User: The target is the biotin carboxyl carrier protein of acetyl-CoA carboxylase from Verrucomicrobiota: MKKNGLSVFEIEKEGFRLKIQRAVPDQTTASAPPAAPSSPKAAAIAAEPTRTPREAAETKPLLKDIVSPMVGTFYRAGSPEAGPFVDVGKTVNEDSVVCIIEAMKVMNEIKAETNGVIAEVVAENGKPVQFGQVLFRVR
The starting design is an 88-residue minibinder: GHHLIRRQRQRMFYRGMTVDMDMRLYRDDNDPDVLTLEVGPLIVRYEDGSRRTIPMPVRPTFRNAYEIIVLLEFPDGTTVPLLVWRRQ

Computed backbone of the complex, before any changes:
């Protein structure tokens, strides 16, 4: 009944091979939340009080994320001598290059793919990033 | 009809080559569980300045996909992701 379908679709031309994979949700029939009577039961807190007094509330408005499409090393510039592609306050559009992610010795230019102003540079230059990790926030 | 939900343009530099690719992911207007991926050609520029346009004529459709991953394998076997999309 439920199937975890992972499909692979491949085409090879001139030595390059494109591979396309997908997954579907694993559908356990575990269904209903068993009548959650008491709402917030995350009781077992260990009091990791964390930060707070000094974090100003920075809410509104919602920000858009630019995330990494791959695992690799994040760089803010195309070379060590160059300045960063973007910094807080820079206006970007869909075509704007915002960073490089190096994976397997391939340097990948990442475009913003959105419009707005860079509100935050979340990832740290020279550090690894994971797939889906937020790199920048855009207002 | 359909509408665009993600565009991924990738420019890669590897061993003297520059490779560009443009992909678009669309959601069906009538069935939100159906996605279609449109894959543009590879535009390859080699160290000697020559340029090749290599079509990748595939337009796969997916139903109920949780995650879509597109990978490019270079002629020497090196493989990198071009697009990773996850529902949610």
């Amino acid at each position: 009944m439920k199937k975890n379908g992972l499909s692979v679709f491949e085409i090879e031309k001139e030595g390059f091979r494109l591979k396309i994979q997908r997954a579907v949700p694993d559908q356990t029939t575990a269904s209903a939340p068993p009548a959650a009577p008491s709402s917030p039961k995350a009781a077992a807190i260990a009091a990791e009080p964390t930060r707070t007094p000094r974090e100003a509330a920075e809410t509104k408005p919602l920000l858009k994320d630019i995330v990494s499409p791959m695992v690799g090393t994040f760089y803010r510039a195309g070379s060590p001598e160059a300045g960063p592609f973007v910094d807080v306050g820079k206006t970007v559009n869909e075509d704007s290059v915002v960073c490089i992610i190096e994976a397997m010795k391939v340097m990948n230019e990442i475009k913003a793919e959105t419009n707005g102003v860079i509100a935050e540079v979340v990832a740290e230059n020279g550090k690894p990033v994971q797939f889906g990790q937020v790199l920048f926030r855009v207002r | 009809g359909h509408h665009l939900i993600r565009r991924q343009r990738q420019r890669m530099f590897y061993r003297g080559m520059t490779v560009d690719m443009d992909m678009r992911l669309y959601r069906d207007d009538n069935d939100p569980d159906v996605l279609t991926l449109e894959v543009g050609p590879l535009i390859v520029r080699y160290e000697d300045g020559s340029r090749r346009t290599i079509p990748m004529p595939v337009r796969p459709t997916f139903r109920n996909a949780y995650e879509i991953i597109v990978l490019l394998e270079f002629p020497d076997g090196t493989t990198v992701p071009l697009l990773v999309w996850r529902r949610q």
Where does it sit?

Advisor: It pairs its strands with two target stretches, R17 to A23 and M107 to E109, and covers the target's hydrophobic F16, L18 and I20. Every structure and outcome here is computed, not measured.

User: Does the first step, L83P, leave binding intact?

Advisor: Yes, and it improves predicted binding. In binder strand 8, L83 has no steady contact, whereas proline rests against target M70 and F131. That nonpolar contact may explain the gain, though contacts elsewhere change too. This becomes the working design.

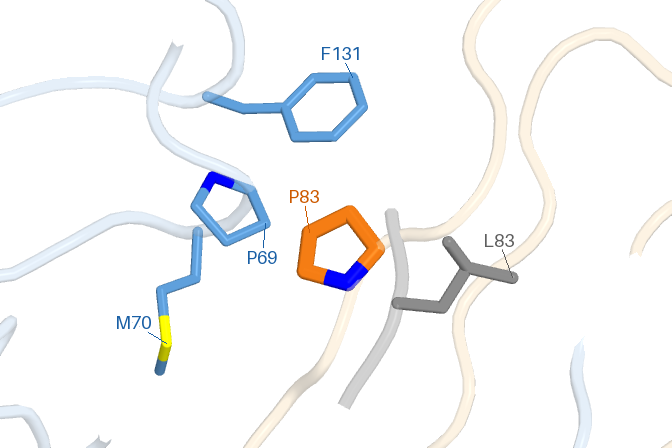
L83P near target P69, M70 and F131, with the old binder overlaid on the new pose, the old side chain gray, the new orange and target residues blue. In every panel, a dashed line is a polar contact in that particular model; some don't hold up in repeat predictions, and the text doesn't count them.

User: Does the L82F variant bind less well than the working design?

Advisor: No, it is predicted to bind better. Leucine, also in strand 8, touches target M70; phenylalanine keeps that contact and reaches N108. The larger ring probably covers more surface, and the mutation is kept.

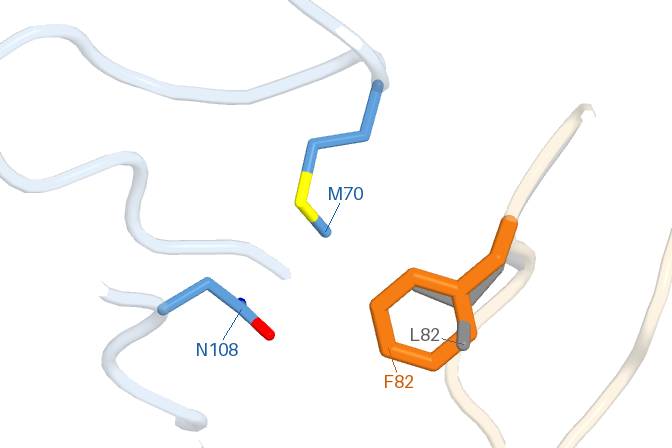
L82F beside target M70 and N108.

User: Can you tell me whether R45Y improves or worsens binding?

Advisor: Neither; the prediction looks neutral. Neither side chain at this strand 4 position makes lasting contact with the target. R45 stays.

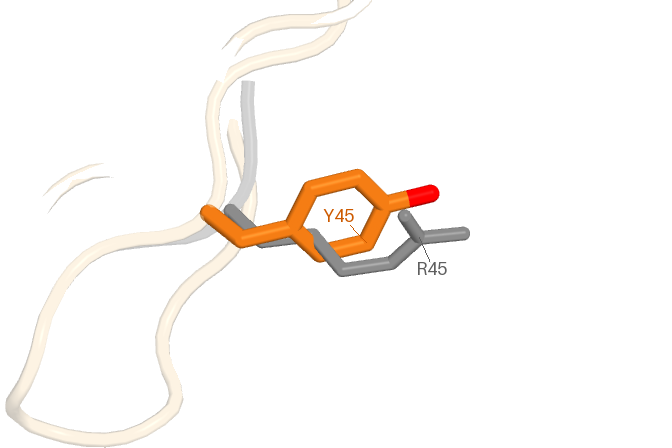
R45Y, with no target residue near enough to draw.

User: Does L42F leave binding intact?

Advisor: No, predicted binding falls sharply. Leucine in strand 4 lies against target F16. Phenylalanine meets target L18 instead, and binder M56 loses its contact there. The ring seems too bulky for this spot, so L42 stays.

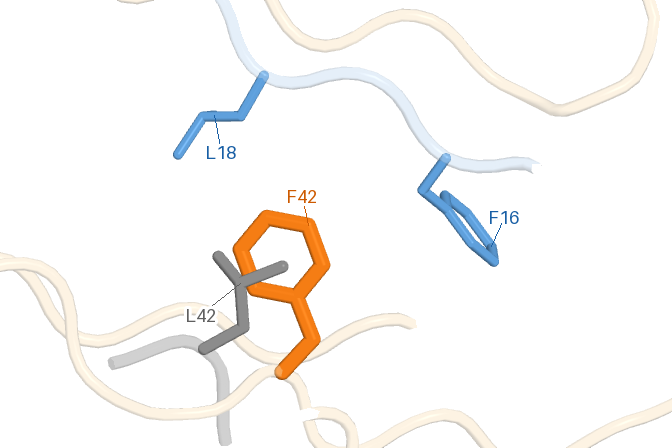
L42F with target F16 and L18.

User: Does the I54V variant bind less well?

Advisor: Yes, far less well in the prediction. Isoleucine in strand 5 nestles against target K13, E14 and F16, while valine holds none of them. One carbon shorter, it apparently cannot reach. I54 remains.

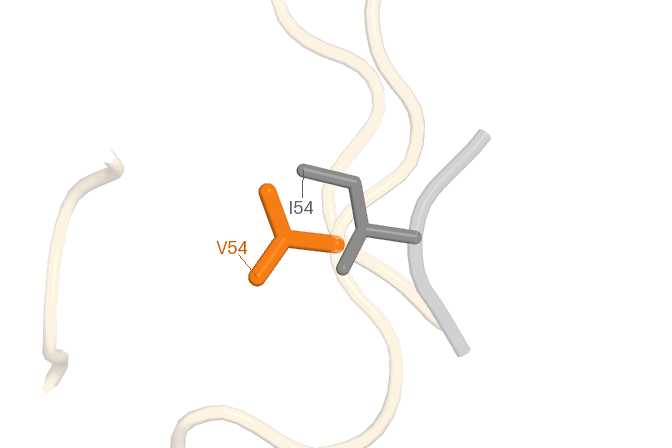
I54V, old binder overlaid on the new pose, with no target residue in drawing range.

User: Does T79V improve or worsen binding?

Advisor: Neither, as modelled. Threonine and valine both only graze target M104 from strand 8, so the hydroxyl seems unimportant. T79 stays.

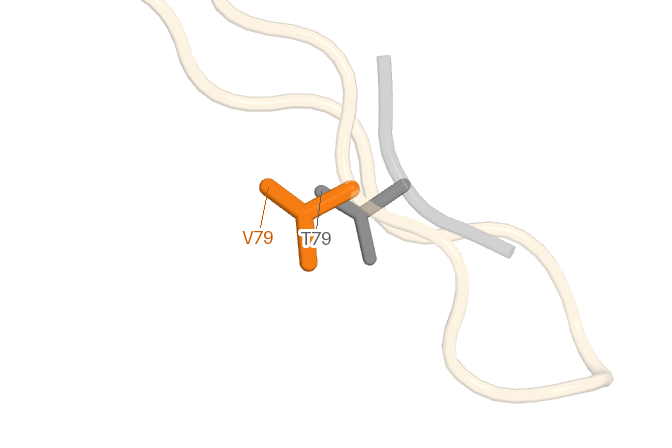
T79V, with no target residue close enough to show.

User: Does P83L, which restores the leucine, leave binding intact?

Advisor: Yes, and predicted binding improves. Proline here touches target F131. Leucine keeps that, leans on target P69 and forms a backbone hydrogen bond to it, using an amide hydrogen that proline lacks. Binder R9 also gains polar contacts with target E94 and E113.

The earlier preference for proline comes with L82 next door, so F82 may position the strand to suit leucine. The working design now carries F82 and L83.

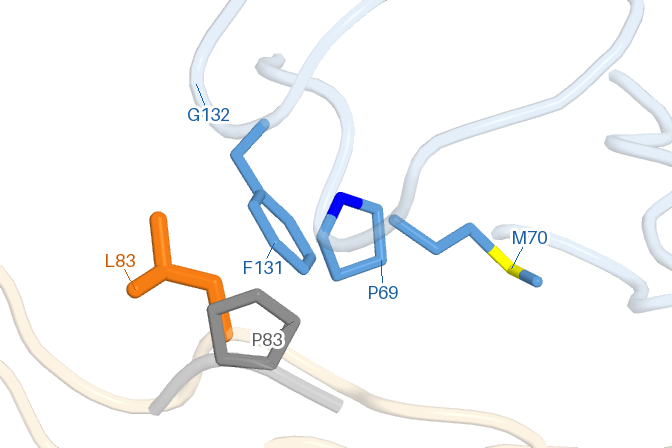
P83L among target P69, M70, F131 and G132.

User: Does the F62Q variant bind less well than that design?

Advisor: Yes, it is predicted to bind much less well. Phenylalanine in strand 6 covers target I20 and R22; glutamine merely brushes target K13. The binder shifts, pulling its V19 and L42 off target F16 and its V39 off L18. The ring probably anchors the pose, and it stays.

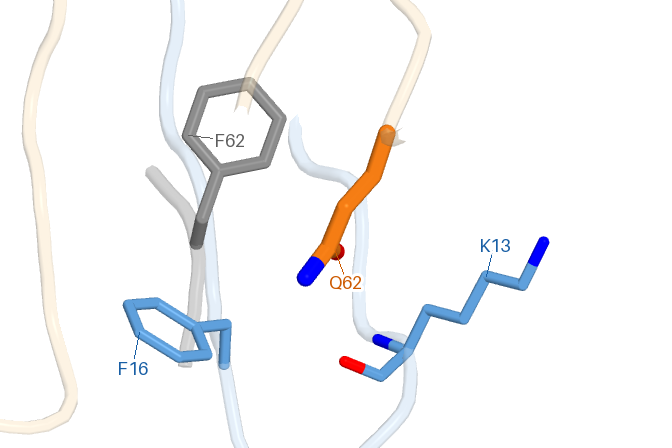
F62Q with target K13 and F16, old binder overlaid on the new pose.

User: Can you tell me whether R52K improves or worsens binding?

Advisor: It greatly worsens predicted binding. Arginine in strand 5 forms a salt bridge with target E14. Lysine holds no steady contact, and the binder shifts, losing the same packing on target F16 and L18. Charge alone seems insufficient without arginine's reach and broad hydrogen-bonding tip. R52 is retained.

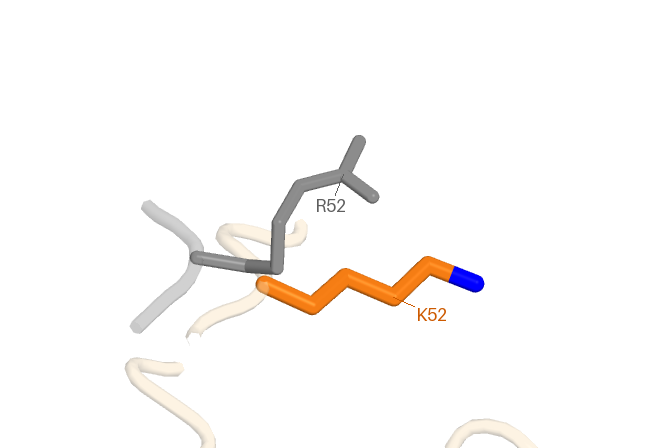
R52K, old binder overlaid on the new pose, with no target residue near enough to draw.

User: Does P55D leave binding intact?

Advisor: Yes, essentially untouched in the prediction. This loop proline skims target K13, and aspartate brings a hydrogen bond to it involving backbone, with no evident benefit. P55 stays.

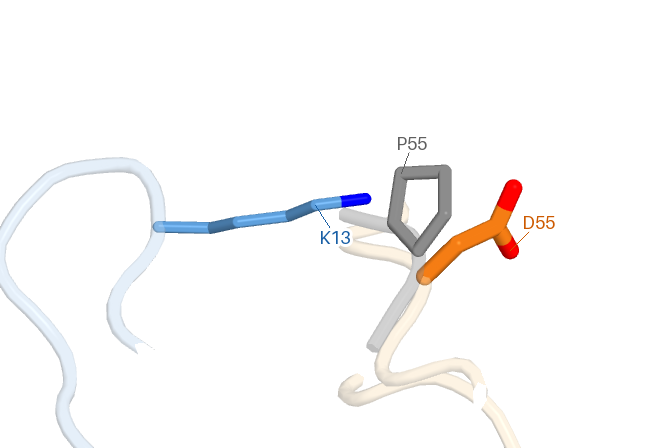
P55D next to target K13.

User: Does the R63I variant bind less well?

Advisor: Yes, the predicted loss is large. R63, in strand 6, has a backbone hydrogen bond with target R22. Isoleucine instead meets target I11, F16 and L18 in a shifted pose that displaces binder V19, V39 and L42. A hydrophobic residue here may encourage a competing, poorer arrangement. R63 remains.

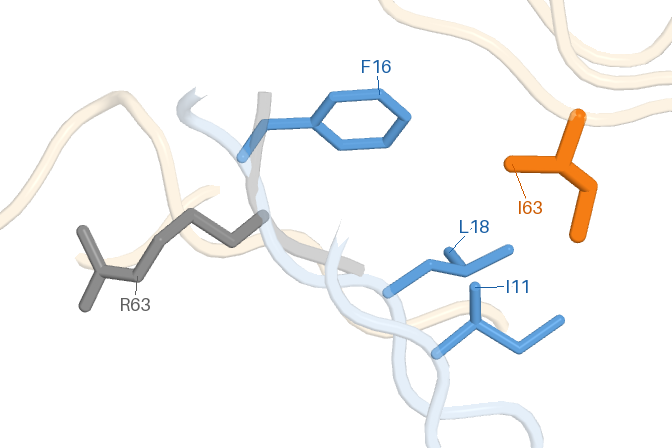
R63I with target I11, F16 and L18, old binder overlaid on the new pose.

User: Does I69E improve or worsen binding?

Advisor: It worsens it considerably, as modelled. I69 in strand 7 pairs backbone to backbone with target Q21. With glutamate, that bond disappears and the pose shifts. A backbone contact doesn't itself explain a side-chain preference, but glutamate may support the strand less well. I69 stays.

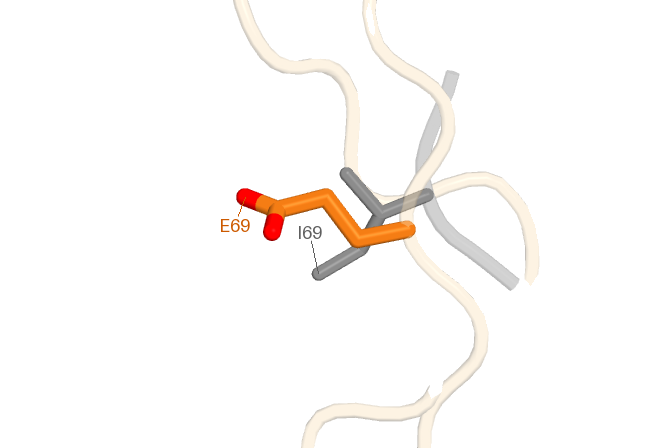
I69E, old binder overlaid on the new pose, with no target residue in drawing range.

User: Does L72Y leave binding intact?

Advisor: No, it badly impairs predicted binding. Leucine in strand 7 presses against target F16. Tyrosine finds no steady partner, and the binder again slips from its packing on target F16 and L18. Its bulk and hydroxyl probably fit this nonpolar cluster poorly. L72 is kept.

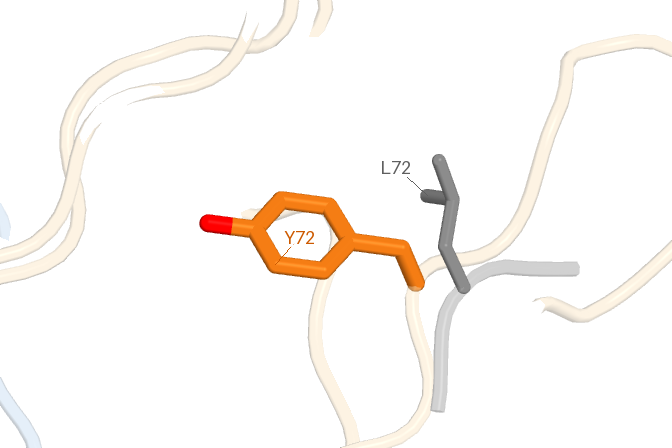
L72Y, old binder overlaid on the new pose, with no target residue close enough to show.

User: Does the P60D variant bind less well?

Advisor: No, it is expected to bind about as well. This loop proline touches target F9 and I20; aspartate keeps only F9. Elsewhere, binder R9 loses contacts while binder R6 gains a salt bridge to target E113, perhaps compensating. P60 stays.

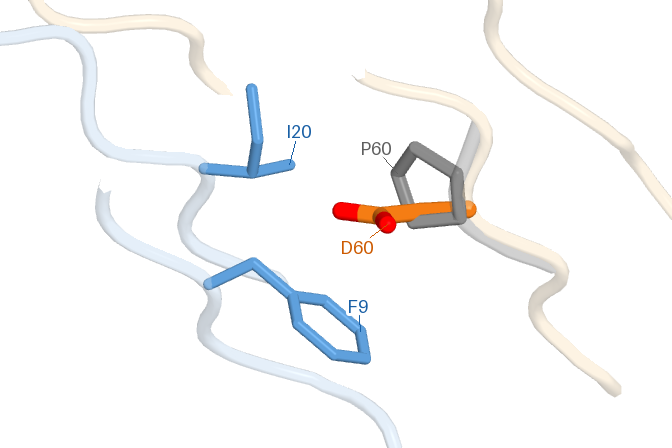
P60D beside target F9 and I20.

User: Can you tell me whether F74K improves or worsens binding?

Advisor: It worsens predicted binding substantially. From strand 7, phenylalanine spans target F16 and V106, linking the two stretches of the site. Lysine touches only F16, and probably brings an unwelcome charge into nonpolar surroundings. F74 remains.

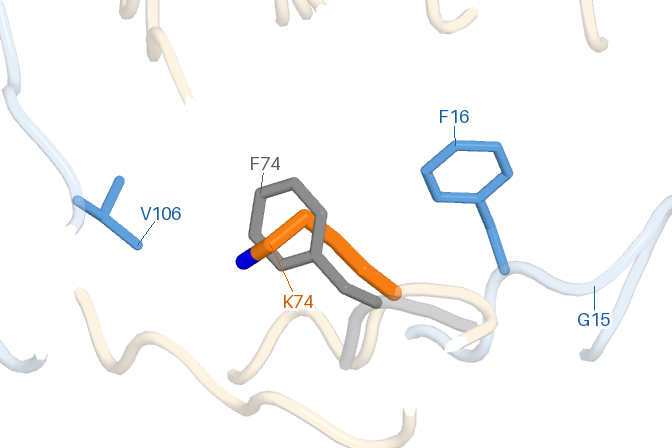
F74K with target G15, F16 and V106.

User: Does I68M leave binding intact?

Advisor: Yes, predicted binding hardly changes. Isoleucine in strand 7 grazes target I20 and Q21, and methionine grazes Q21 and R22, so neither seems to contribute much. I68 stays.

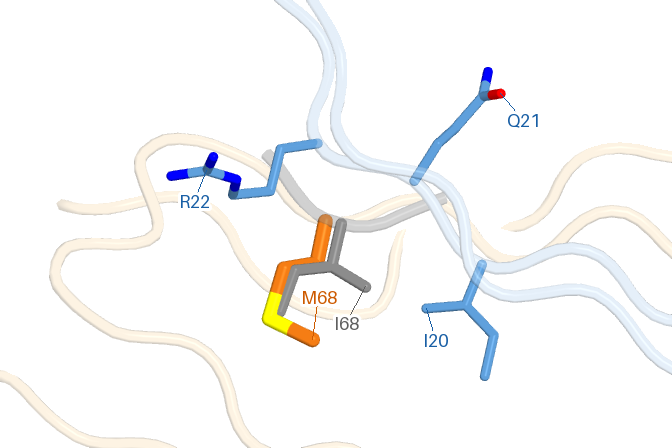
I68M near target I20, Q21 and R22.

User: Does the R9N variant bind less well?

Advisor: No, about equally well in the prediction. Arginine in strand 1 forms salt bridges with target D95 and E113, hydrogen-bonds to the E94 backbone and touches K111. Asparagine has only a hydrogen bond to K111. Binder R6 picks up a salt bridge to E113, which may cushion the loss. R9 stays.

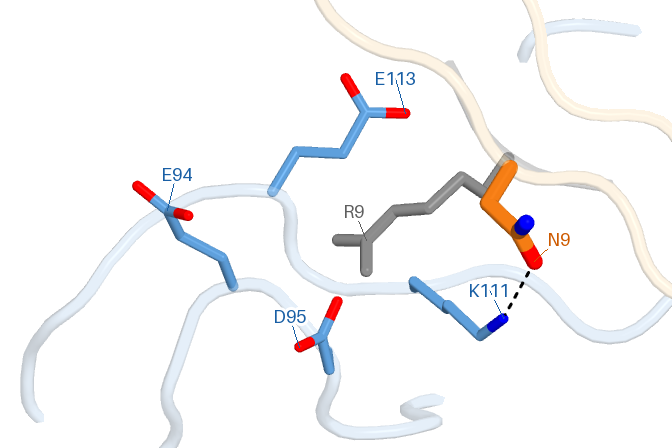
R9N among target E94, D95, K111 and E113.

User: Which design comes out best overall?

Advisor: The working design after P83L: GHHLIRRQRQRMFYRGMTVDMDMRLYRDDNDPDVLTLEVGPLIVRYEDGSRRTIPMPVRPTFRNAYEIIVLLEFPDGTTVPFLVWRRQ

Because position 83 returns to leucine, it differs from the start only by L82F. Its predicted binding is far better than the starting design's, and its modelled interface is confident.

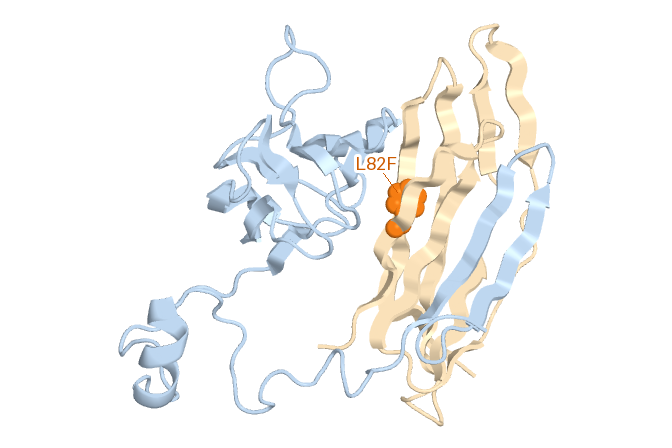
The final complex, with the target pale blue, the binder pale orange and the changed side chain as orange spheres.

User: What does this target want from a binder?

Advisor: The predictions favor strand pairing along both target stretches, backed by closely fitted hydrophobic side chains. Around target F16, they favor leucine at binder positions 42 and 72, isoleucine at 54 and phenylalanine at 74, which also reaches target V106. Binder F62 suits target I20 and R22, and F82 suits target M70 and N108. Alongside F82, leucine at 83 allows a backbone bond to target P69.

They also favor arginine at binder position 52, facing target E14, and keeping R63 and I69 where the binder hydrogen-bonds to target R22 and Q21. Binder positions 9, 45, 55, 60, 68 and 79 tolerate the mutations tried, without predicted gain. What to avoid, on these predictions, is enlarging, shortening or charging the side chains around target F16, or trading the binder's F62 ring for a polar group.